# Binder substitutions against the afadin Ras-associating domain

The target is the Ras-associating domain of mouse afadin.

Target sequence: FHGVMRFYFQDKAAGNFATKCIRVSSTATTQDVIETLAEKFRPDMRMLSSPKYSLYEVHVSGERRLDIDEKPLVVQLNWNKDDREGRFVLKNEND

Starting minibinder: SNIDLKFERDKNGNYVIKFIDKRGRLVDTVVLSADEYERLSERLKEIARENGEVMYNVDEDDKAYYAQKLGPPAFLKLIREVKQ

In silico complex, binder last:
């Protein structure tokens, strides 16, 4: 199955978080999602071509880095109700 | 919301948005001119900015997200507003 997921990342130029939504398969991995996000942003952004990015789930209770083989849509569907206001955040590990 | 969107172009260059329920049934269709479609994208960017968020571009996946988040009646209201 598929779902539409929202992702956040820090945009230094705008001083805000940038967001992008993508349609994600239940079998898509963290690596697949990062690659899709790179393709969806403008080519002149090139933010994912050189620095290493990791995907985090961020909740009021804390944050966790997803492993490259995890399935973010499945992770989101398994959030308990205390964590339902969570966000997926792409972080540049070189900063 | 358990709604999905399908996006098509008609022969006149209009954008056709089909609302699909969880059983795969077509439950609504709207037709937008290119100008109306662009105004919908700009309206969604404005909504994001009201929440301190930036969208560099708005594509079909972004629109599907907002249709699900707002629900079909509120999303259809946005469409009617951009047609004014």
């Amino acid at each position: 199955f598929h779902g539409v997921m929202r992702f956040y990342f820090q945009d230094k130029a705008a001083g805000n978080f940038a967001t992008k939504c993508i349609r994600v398969s239940s079998t898509a991995t963290t690596q697949d999602v990062i690659e899709t996000l790179a393709e969806k942003f403008r080519p002149d952004m090139r933010m994912l071509s050189s620095p290493k990015y990791s995907l985090y789930e961020v909740h009021v209770s804390g944050e966790r880095r997803l492993d490259i083989d995890e399935k973010p849509l499945v992770v989101q569907l398994n959030w308990n109700k205390d964590d339902r206001e969570g966000r997926f955040v792409l972080k540049n590990e070189n900063d | 919301s358990n709604i999905d969107l399908k996006f098509e172009r008609d022969k006149n260059g209009n954008y056709v948005i089909k609302f699909i329920d969880k059983r795969g049934r077509l439950v609504d269709t709207v037709v937008l001119s290119a100008d109306e479609y662009e105004r919908l994208s700009e309206r969604l960017k404005e909504i994001a900015r009201e929440n301190g968020e930036v969208m560099y571009n708005v594509d079909e996946d972004d629109k599907a997200y907002y249709a699900q988040k707002l629900g079909p009646p509120a999303f259809l209201k946005l469409i009617r507003e951009v047609k004014q």

All structures here are computer models, and all binding effects are predicted from them rather than measured.

## The helix 2 aromatic and the binding loop

Candidate 1, p.Tyr65Phe, is predicted to be beneficial. In the binder's second helix, either ring lies against target Val4, Arg6 and Cys21, so the hydroxyl appears dispensable. Elsewhere, binder Tyr56 loses contact with target Met45. A less polar ring may suit the partly hydrophobic patch, although the contacts alone do not explain the gain. This design becomes the reference, the running best on which the next candidate is built.

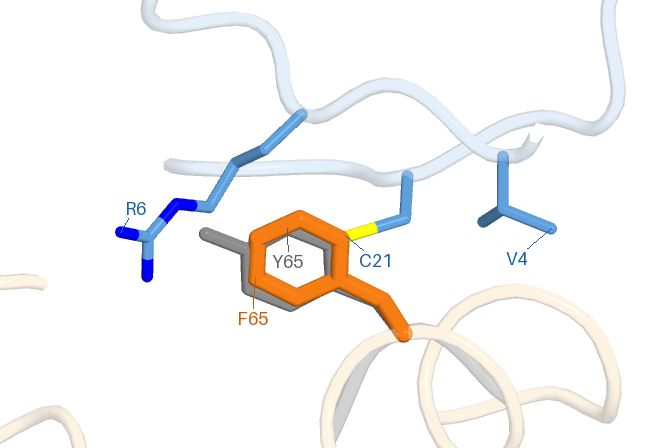
The p.Tyr65Phe site, with the old side chain gray, the new one orange, and target Val4, Arg6 and Cys21 blue. Throughout, dashed lines are the polar contacts of just the one model drawn; the description keeps to bonds found in a majority of the models.

Candidate 2, p.Val54Thr + p.Tyr56Ile + p.Phe65Tyr, is a poorer predicted binder than the reference. In the binder's loop, Thr54 hydrogen-bonds to target Asn16, where valine packed, and keeps the backbone bonds to target Phe17 and Thr19. Ile56 gives up tyrosine's hydrogen bond to target Asp11 but reaches Phe41 and Asp44 and pairs with the Thr19 backbone. Restoring Tyr65 undoes the earlier gain and may account for the loss, so the loop substitutions cannot be judged separately.

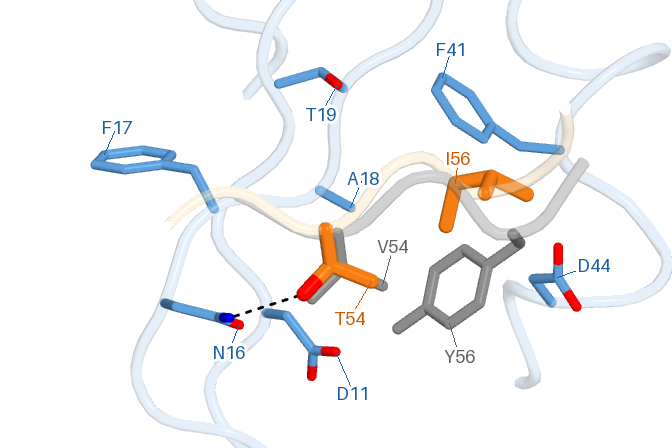
The p.Val54Thr + p.Tyr56Ile sites with target Asp11, Asn16, Phe17, Thr19, Phe41 and Asp44.

Candidate 3, p.Val54Met, is predicted to be neutral and is not kept. Methionine loses valine's packing against target Asn16, while binder Tyr56 picks up target Arg46. The backbone hydrogen bonds from position 54 to target Phe17 and Thr19 survive, suggesting that the main chain matters more here than the side chain.

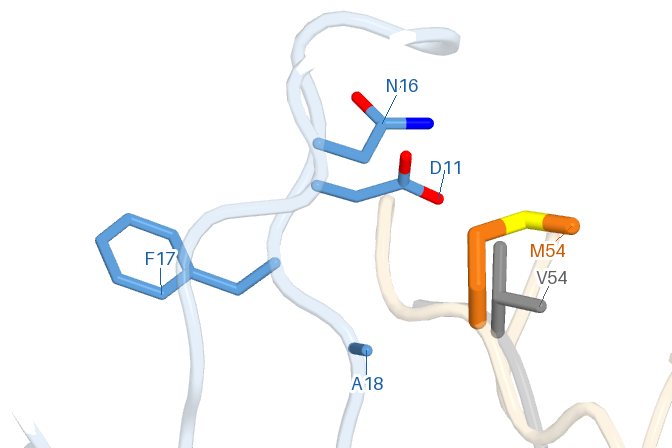
The p.Val54Met site beside target Asp11, Asn16, Phe17 and Ala18.

## Around target Lys20 and Arg6

Candidate 4, p.Asp59Gln, brings a large predicted loss. The reference's loop aspartate forms salt bridges with target Lys20 and Lys40, whereas the glutamine variant cannot be placed reliably on the target. An amide can hydrogen-bond but has no charge to offset the lysines, which probably explains the result.

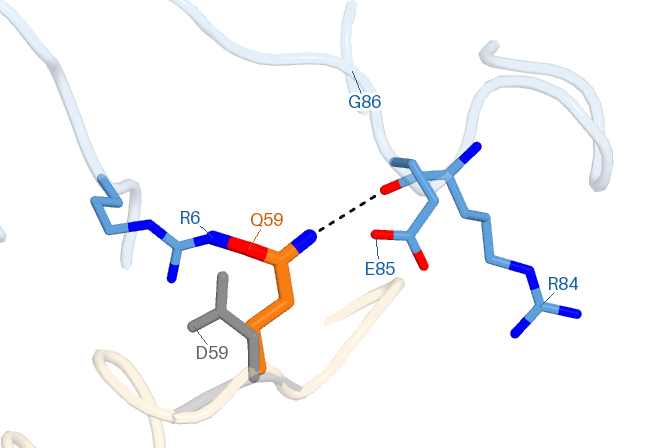
The p.Asp59Gln site with target Arg6, Arg84, Glu85 and Gly86, the reference binder overlaid on the candidate's pose.

With candidate 5, p.Tyr66Gln, the modelled interaction gets much weaker. Binder Tyr66 only grazes target Arg6, yet replacing it leaves no dependable binding arrangement. So slight a contact does not explain the loss; the ring may instead help support helix 2 within the binder.

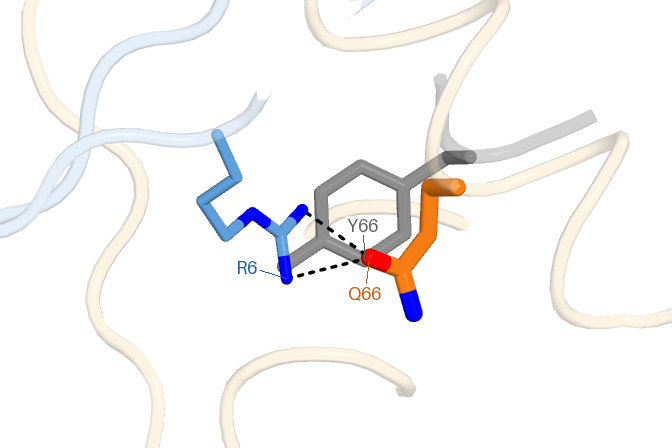
The p.Tyr66Gln site near target Arg6.

Candidate 6, p.Asn57Trp, is predicted to be strongly deleterious. Binder Asn57 hydrogen-bonds to target Lys20 through both backbone and side chain, but with tryptophan the docking becomes uncertain. The bulky indole probably fits poorly at this polar loop position. The reference still carries only p.Tyr65Phe.

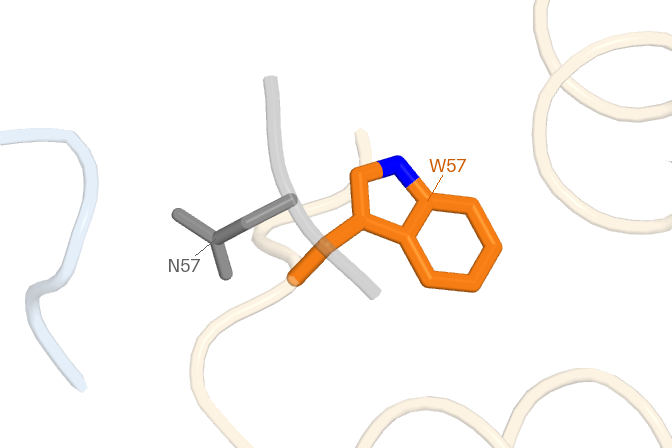
The p.Asn57Trp site with the reference binder overlaid and no target residue near enough to draw.

Candidate 7, p.Leu5Ala + p.Phe7Val + p.Asn57Ser, gives a slight predicted gain. Ser57 preserves asparagine's hydrogen bonds to target Lys20, consistent with a preference for small polar residues. In the binder's first strand, Ala5 makes a backbone hydrogen bond to target Arg23 that leucine lacked, while position 7 has no lasting target contact before or after. Binder Tyr56 also regains target Met45. No single substitution can take the credit, and all three enter the reference.

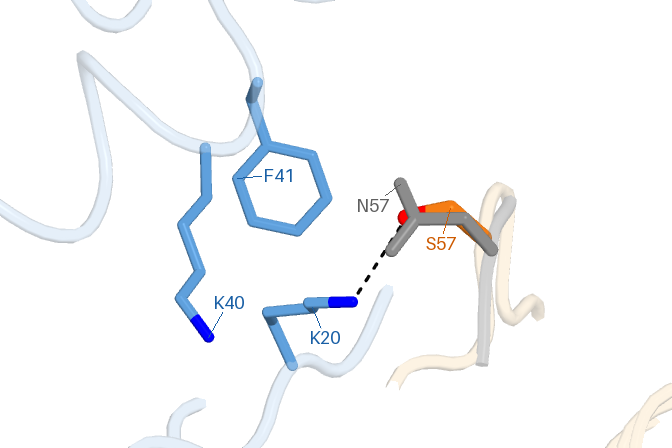
The p.Asn57Ser site with target Lys20, Lys40 and Phe41.

Candidate 8, p.Asp62Glu, is a far poorer predicted binder. From helix 2, Asp62 rests against target Lys20, forms a salt bridge with it and hydrogen-bonds to the Cys21 backbone. Glu62 instead pairs with target Arg6 and touches Cys21, with the binder sitting differently. Charge is conserved, so the extra methylene apparently spoils the geometry of the original contacts.

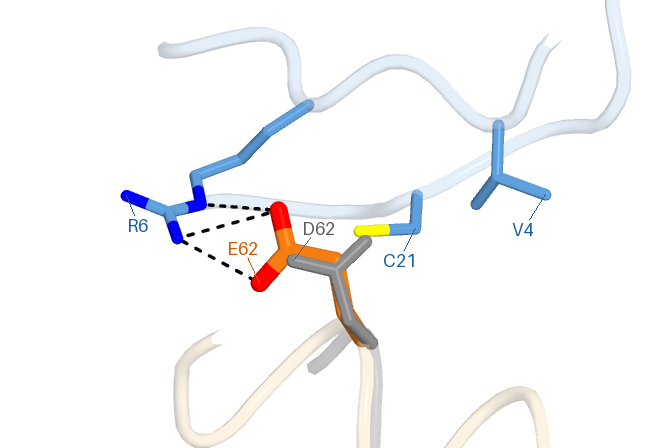
The p.Asp62Glu site with target Val4, Arg6 and Cys21, the reference binder overlaid on the candidate's pose.

For candidate 9, p.Glu53Trp + p.Asp59Gln + p.Asp62Ile, the predicted loss is large. In the reference, Glu53 forms a salt bridge with target Arg6 and lies against Tyr8 and Thr19, while the two aspartates engage the target lysines. Without these acids, no credible complex emerges. Because p.Asp59Gln is already damaging alone, the cost of the other two substitutions is unknown.

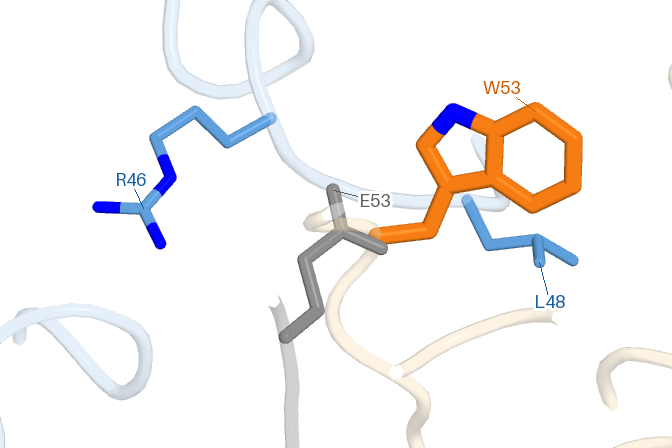
The p.Glu53Trp site with target Arg46 and Leu48, the reference binder overlaid on the candidate's pose.

## The surface around target Val4 and Arg23

Candidate 10, p.Lys6Arg + p.Met55Gln + p.Phe65Trp, leaves predicted binding about the same. Binder Trp65 keeps the phenylalanine's contacts and adds target Met5, while Gln55 hydrogen-bonds to target Thr19, which methionine only brushed. Binder Lys69 gains a salt bridge with target Glu85. However, binder Arg6 presses against the like-charged target Arg23, which lysine scarcely reached, and binder Tyr56 loses target Asp11 and Met45. These effects may cancel, and candidate 7 remains the reference.

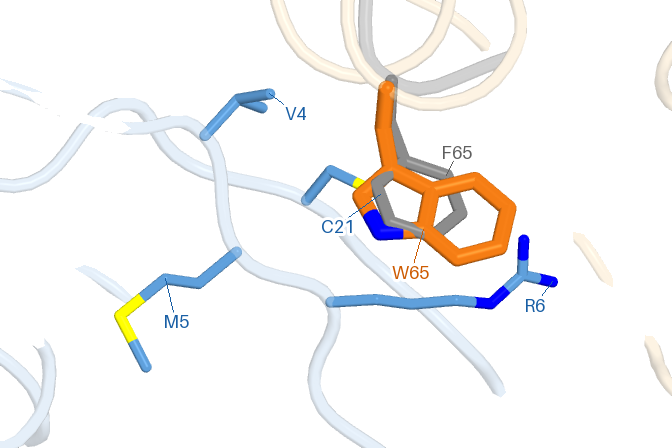
The p.Phe65Trp site with target Val4, Met5, Arg6 and Cys21.

Candidate 11, p.Lys6Arg + p.Met55Leu + p.Phe65Trp, is also predicted to be neutral. Binder Leu55 settles against target Thr19 as binder Glu53 loses that contact, and binder Val54 shifts its packing from target Asn16 to Ala18. The new arginine again meets target Arg23. Trp65 covers the same residues as phenylalanine, so this patch seems to tolerate a larger ring.

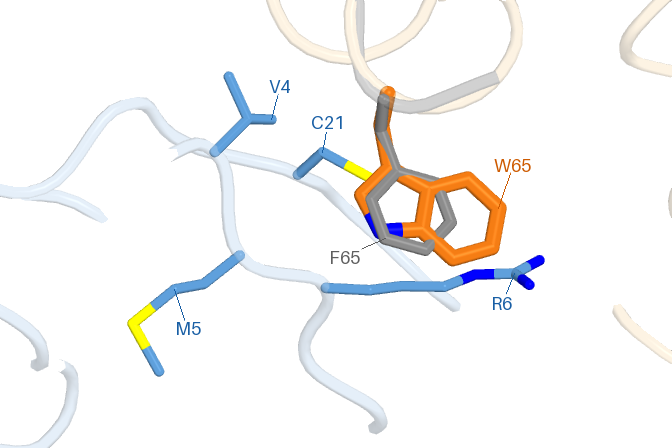
Target Val4, Met5, Arg6 and Cys21 around p.Phe65Trp in candidate 11.

With candidate 12, p.Lys6Arg + p.Phe65Trp + p.Lys69Glu, the modelled interaction is essentially unchanged. Replacing binder Lys69 removes a positive charge near target Arg6, but the glutamate finds no stable partner. Meanwhile, binder Arg6 brings like charge close to target Arg23, perhaps trading one repulsion for another, and Trp65 retains the usual packing. None of these tryptophan combinations is carried forward.

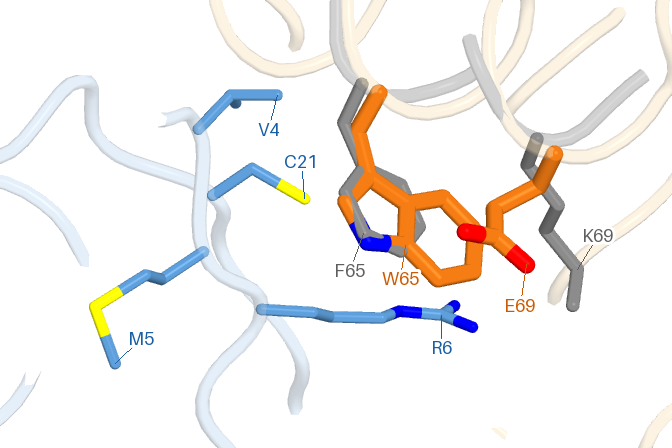
The p.Phe65Trp + p.Lys69Glu sites with target Val4, Met5, Arg6 and Cys21.

Candidate 13, p.Ala64Gly, is predicted to be highly deleterious. Alanine's faint contacts with target Val4 and Arg23 disappear, as do binder Ala5's backbone bond to target Arg23 and binder Glu53's packing against target Thr19. Glycine favors helices much less than alanine does, so a loosened helix 2 is a plausible cause.

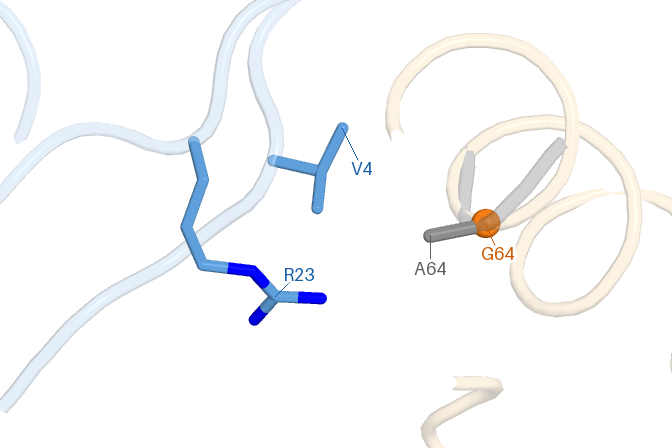
The p.Ala64Gly site beside target Val4 and Arg23.

## The loop at target Thr19 and its junction with helix 2

Candidate 14, p.Met55Asn + p.Asp59Met + p.Lys69Gln, produces a large predicted loss. Its placement is too uncertain to assign new contacts. Binder Met55 made little contact and Lys69 sat near a like charge, so the likeliest cause is removal of Asp59's salt bridges to target Lys20 and Lys40, as in candidate 4.

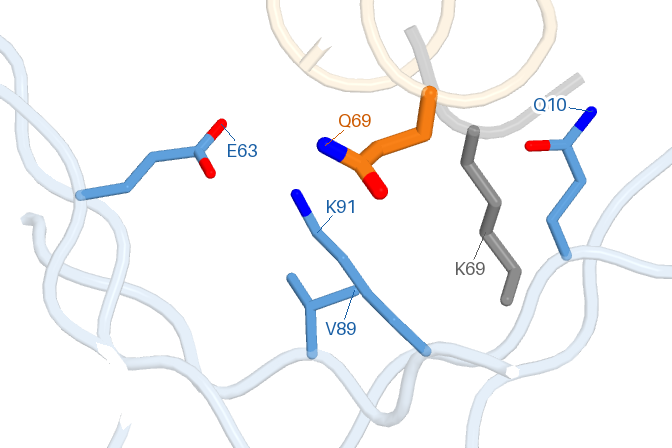
The p.Lys69Gln site with target Gln10, Glu63, Val89 and Lys91, the reference binder overlaid on the candidate's pose.

Candidate 15, p.Met55Pro, is a better predicted binder and becomes the reference. Proline, like methionine, only skims target Thr19, but its neighbors rearrange. Binder Tyr56 gains a backbone hydrogen bond with target Thr19 and packing against Phe41. In exchange, binder Val54 releases target Asn16 and Phe17, and binder Glu53 leaves Thr19. Proline restricts backbone rotation and may hold the loop in a shape suited to this target strand.

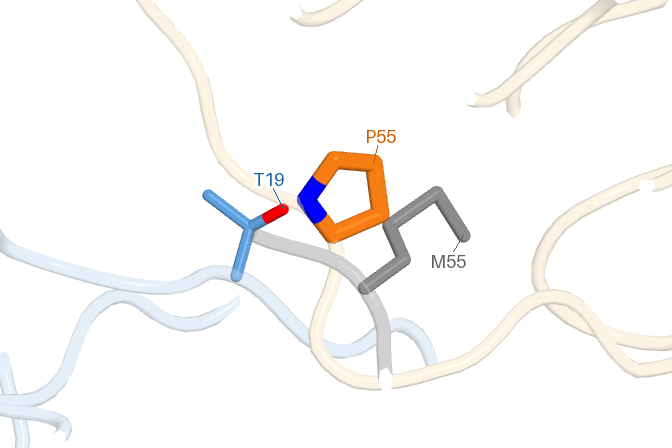
The p.Met55Pro site next to target Thr19.

In candidate 16, p.Asp59Lys + p.Asp61Phe + p.Phe65Ile, the modelled interaction gets far weaker. No trustworthy pose remains. Lys59 reverses the charge that faced target Lys20 and Lys40. Phe61 replaces an aspartate that lay against target Ile22 and held Arg23 by a salt bridge and a bond to its backbone. Ile65 removes the ring covering target Val4, Arg6 and Cys21. Any of these could contribute, and none is kept.

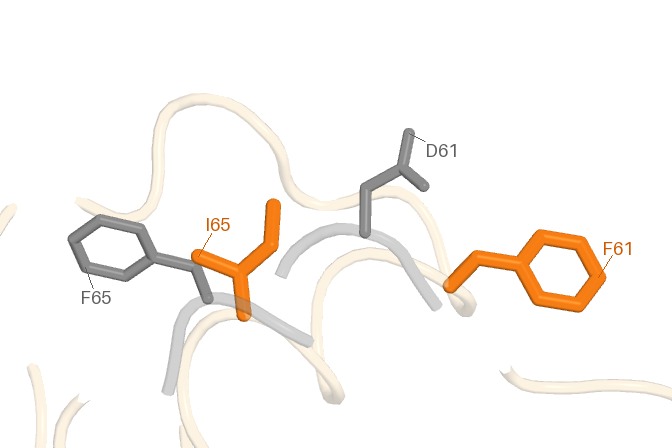
The p.Asp61Phe + p.Phe65Ile sites with the reference binder overlaid and no target residue near enough to draw.

## The whole interface

The best design is candidate 15, a far better predicted binder than the start, with a confidently modelled interface. It carries p.Leu5Ala + p.Phe7Val + p.Met55Pro + p.Asn57Ser + p.Tyr65Phe.

Final sequence: SNIDAKVERDKNGNYVIKFIDKRGRLVDTVVLSADEYERLSERLKEIARENGEVPYSVDEDDKAFYAQKLGPPAFLKLIREVKQ

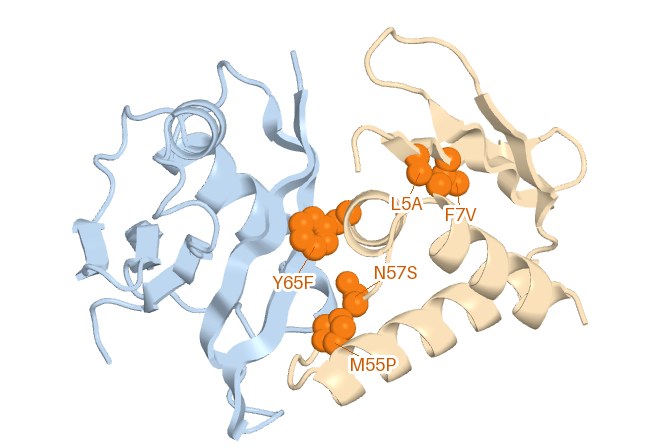
The final complex, with the target pale blue, the binder pale orange, and side chains that differ from the start as orange spheres.

The predictions favor an acidic binder face matched to the target's basic residues. The clearest requirements are binder Asp59, bridging target Lys20 and Lys40, and binder Asp62, holding target Lys20 and the Cys21 backbone. Binder Glu53 pairs with target Arg6, and binder Asp4 and Asp61 with target Arg23, although none of these three is tested alone.

Around those charges, the models favor an aromatic at binder position 65, with phenylalanine preferred to tyrosine. In the loop, they favor proline at 55 and a small polar residue at 57, with the backbones of 54 and 56 bonded to target Thr19. They disfavor neutralizing Asp59, lengthening Asp62 or placing a bulky ring at 57. Binder Ala64 and Tyr66 are also worth keeping: both make little contact, yet glycine at 64 and glutamine at 66 each bring a large predicted loss.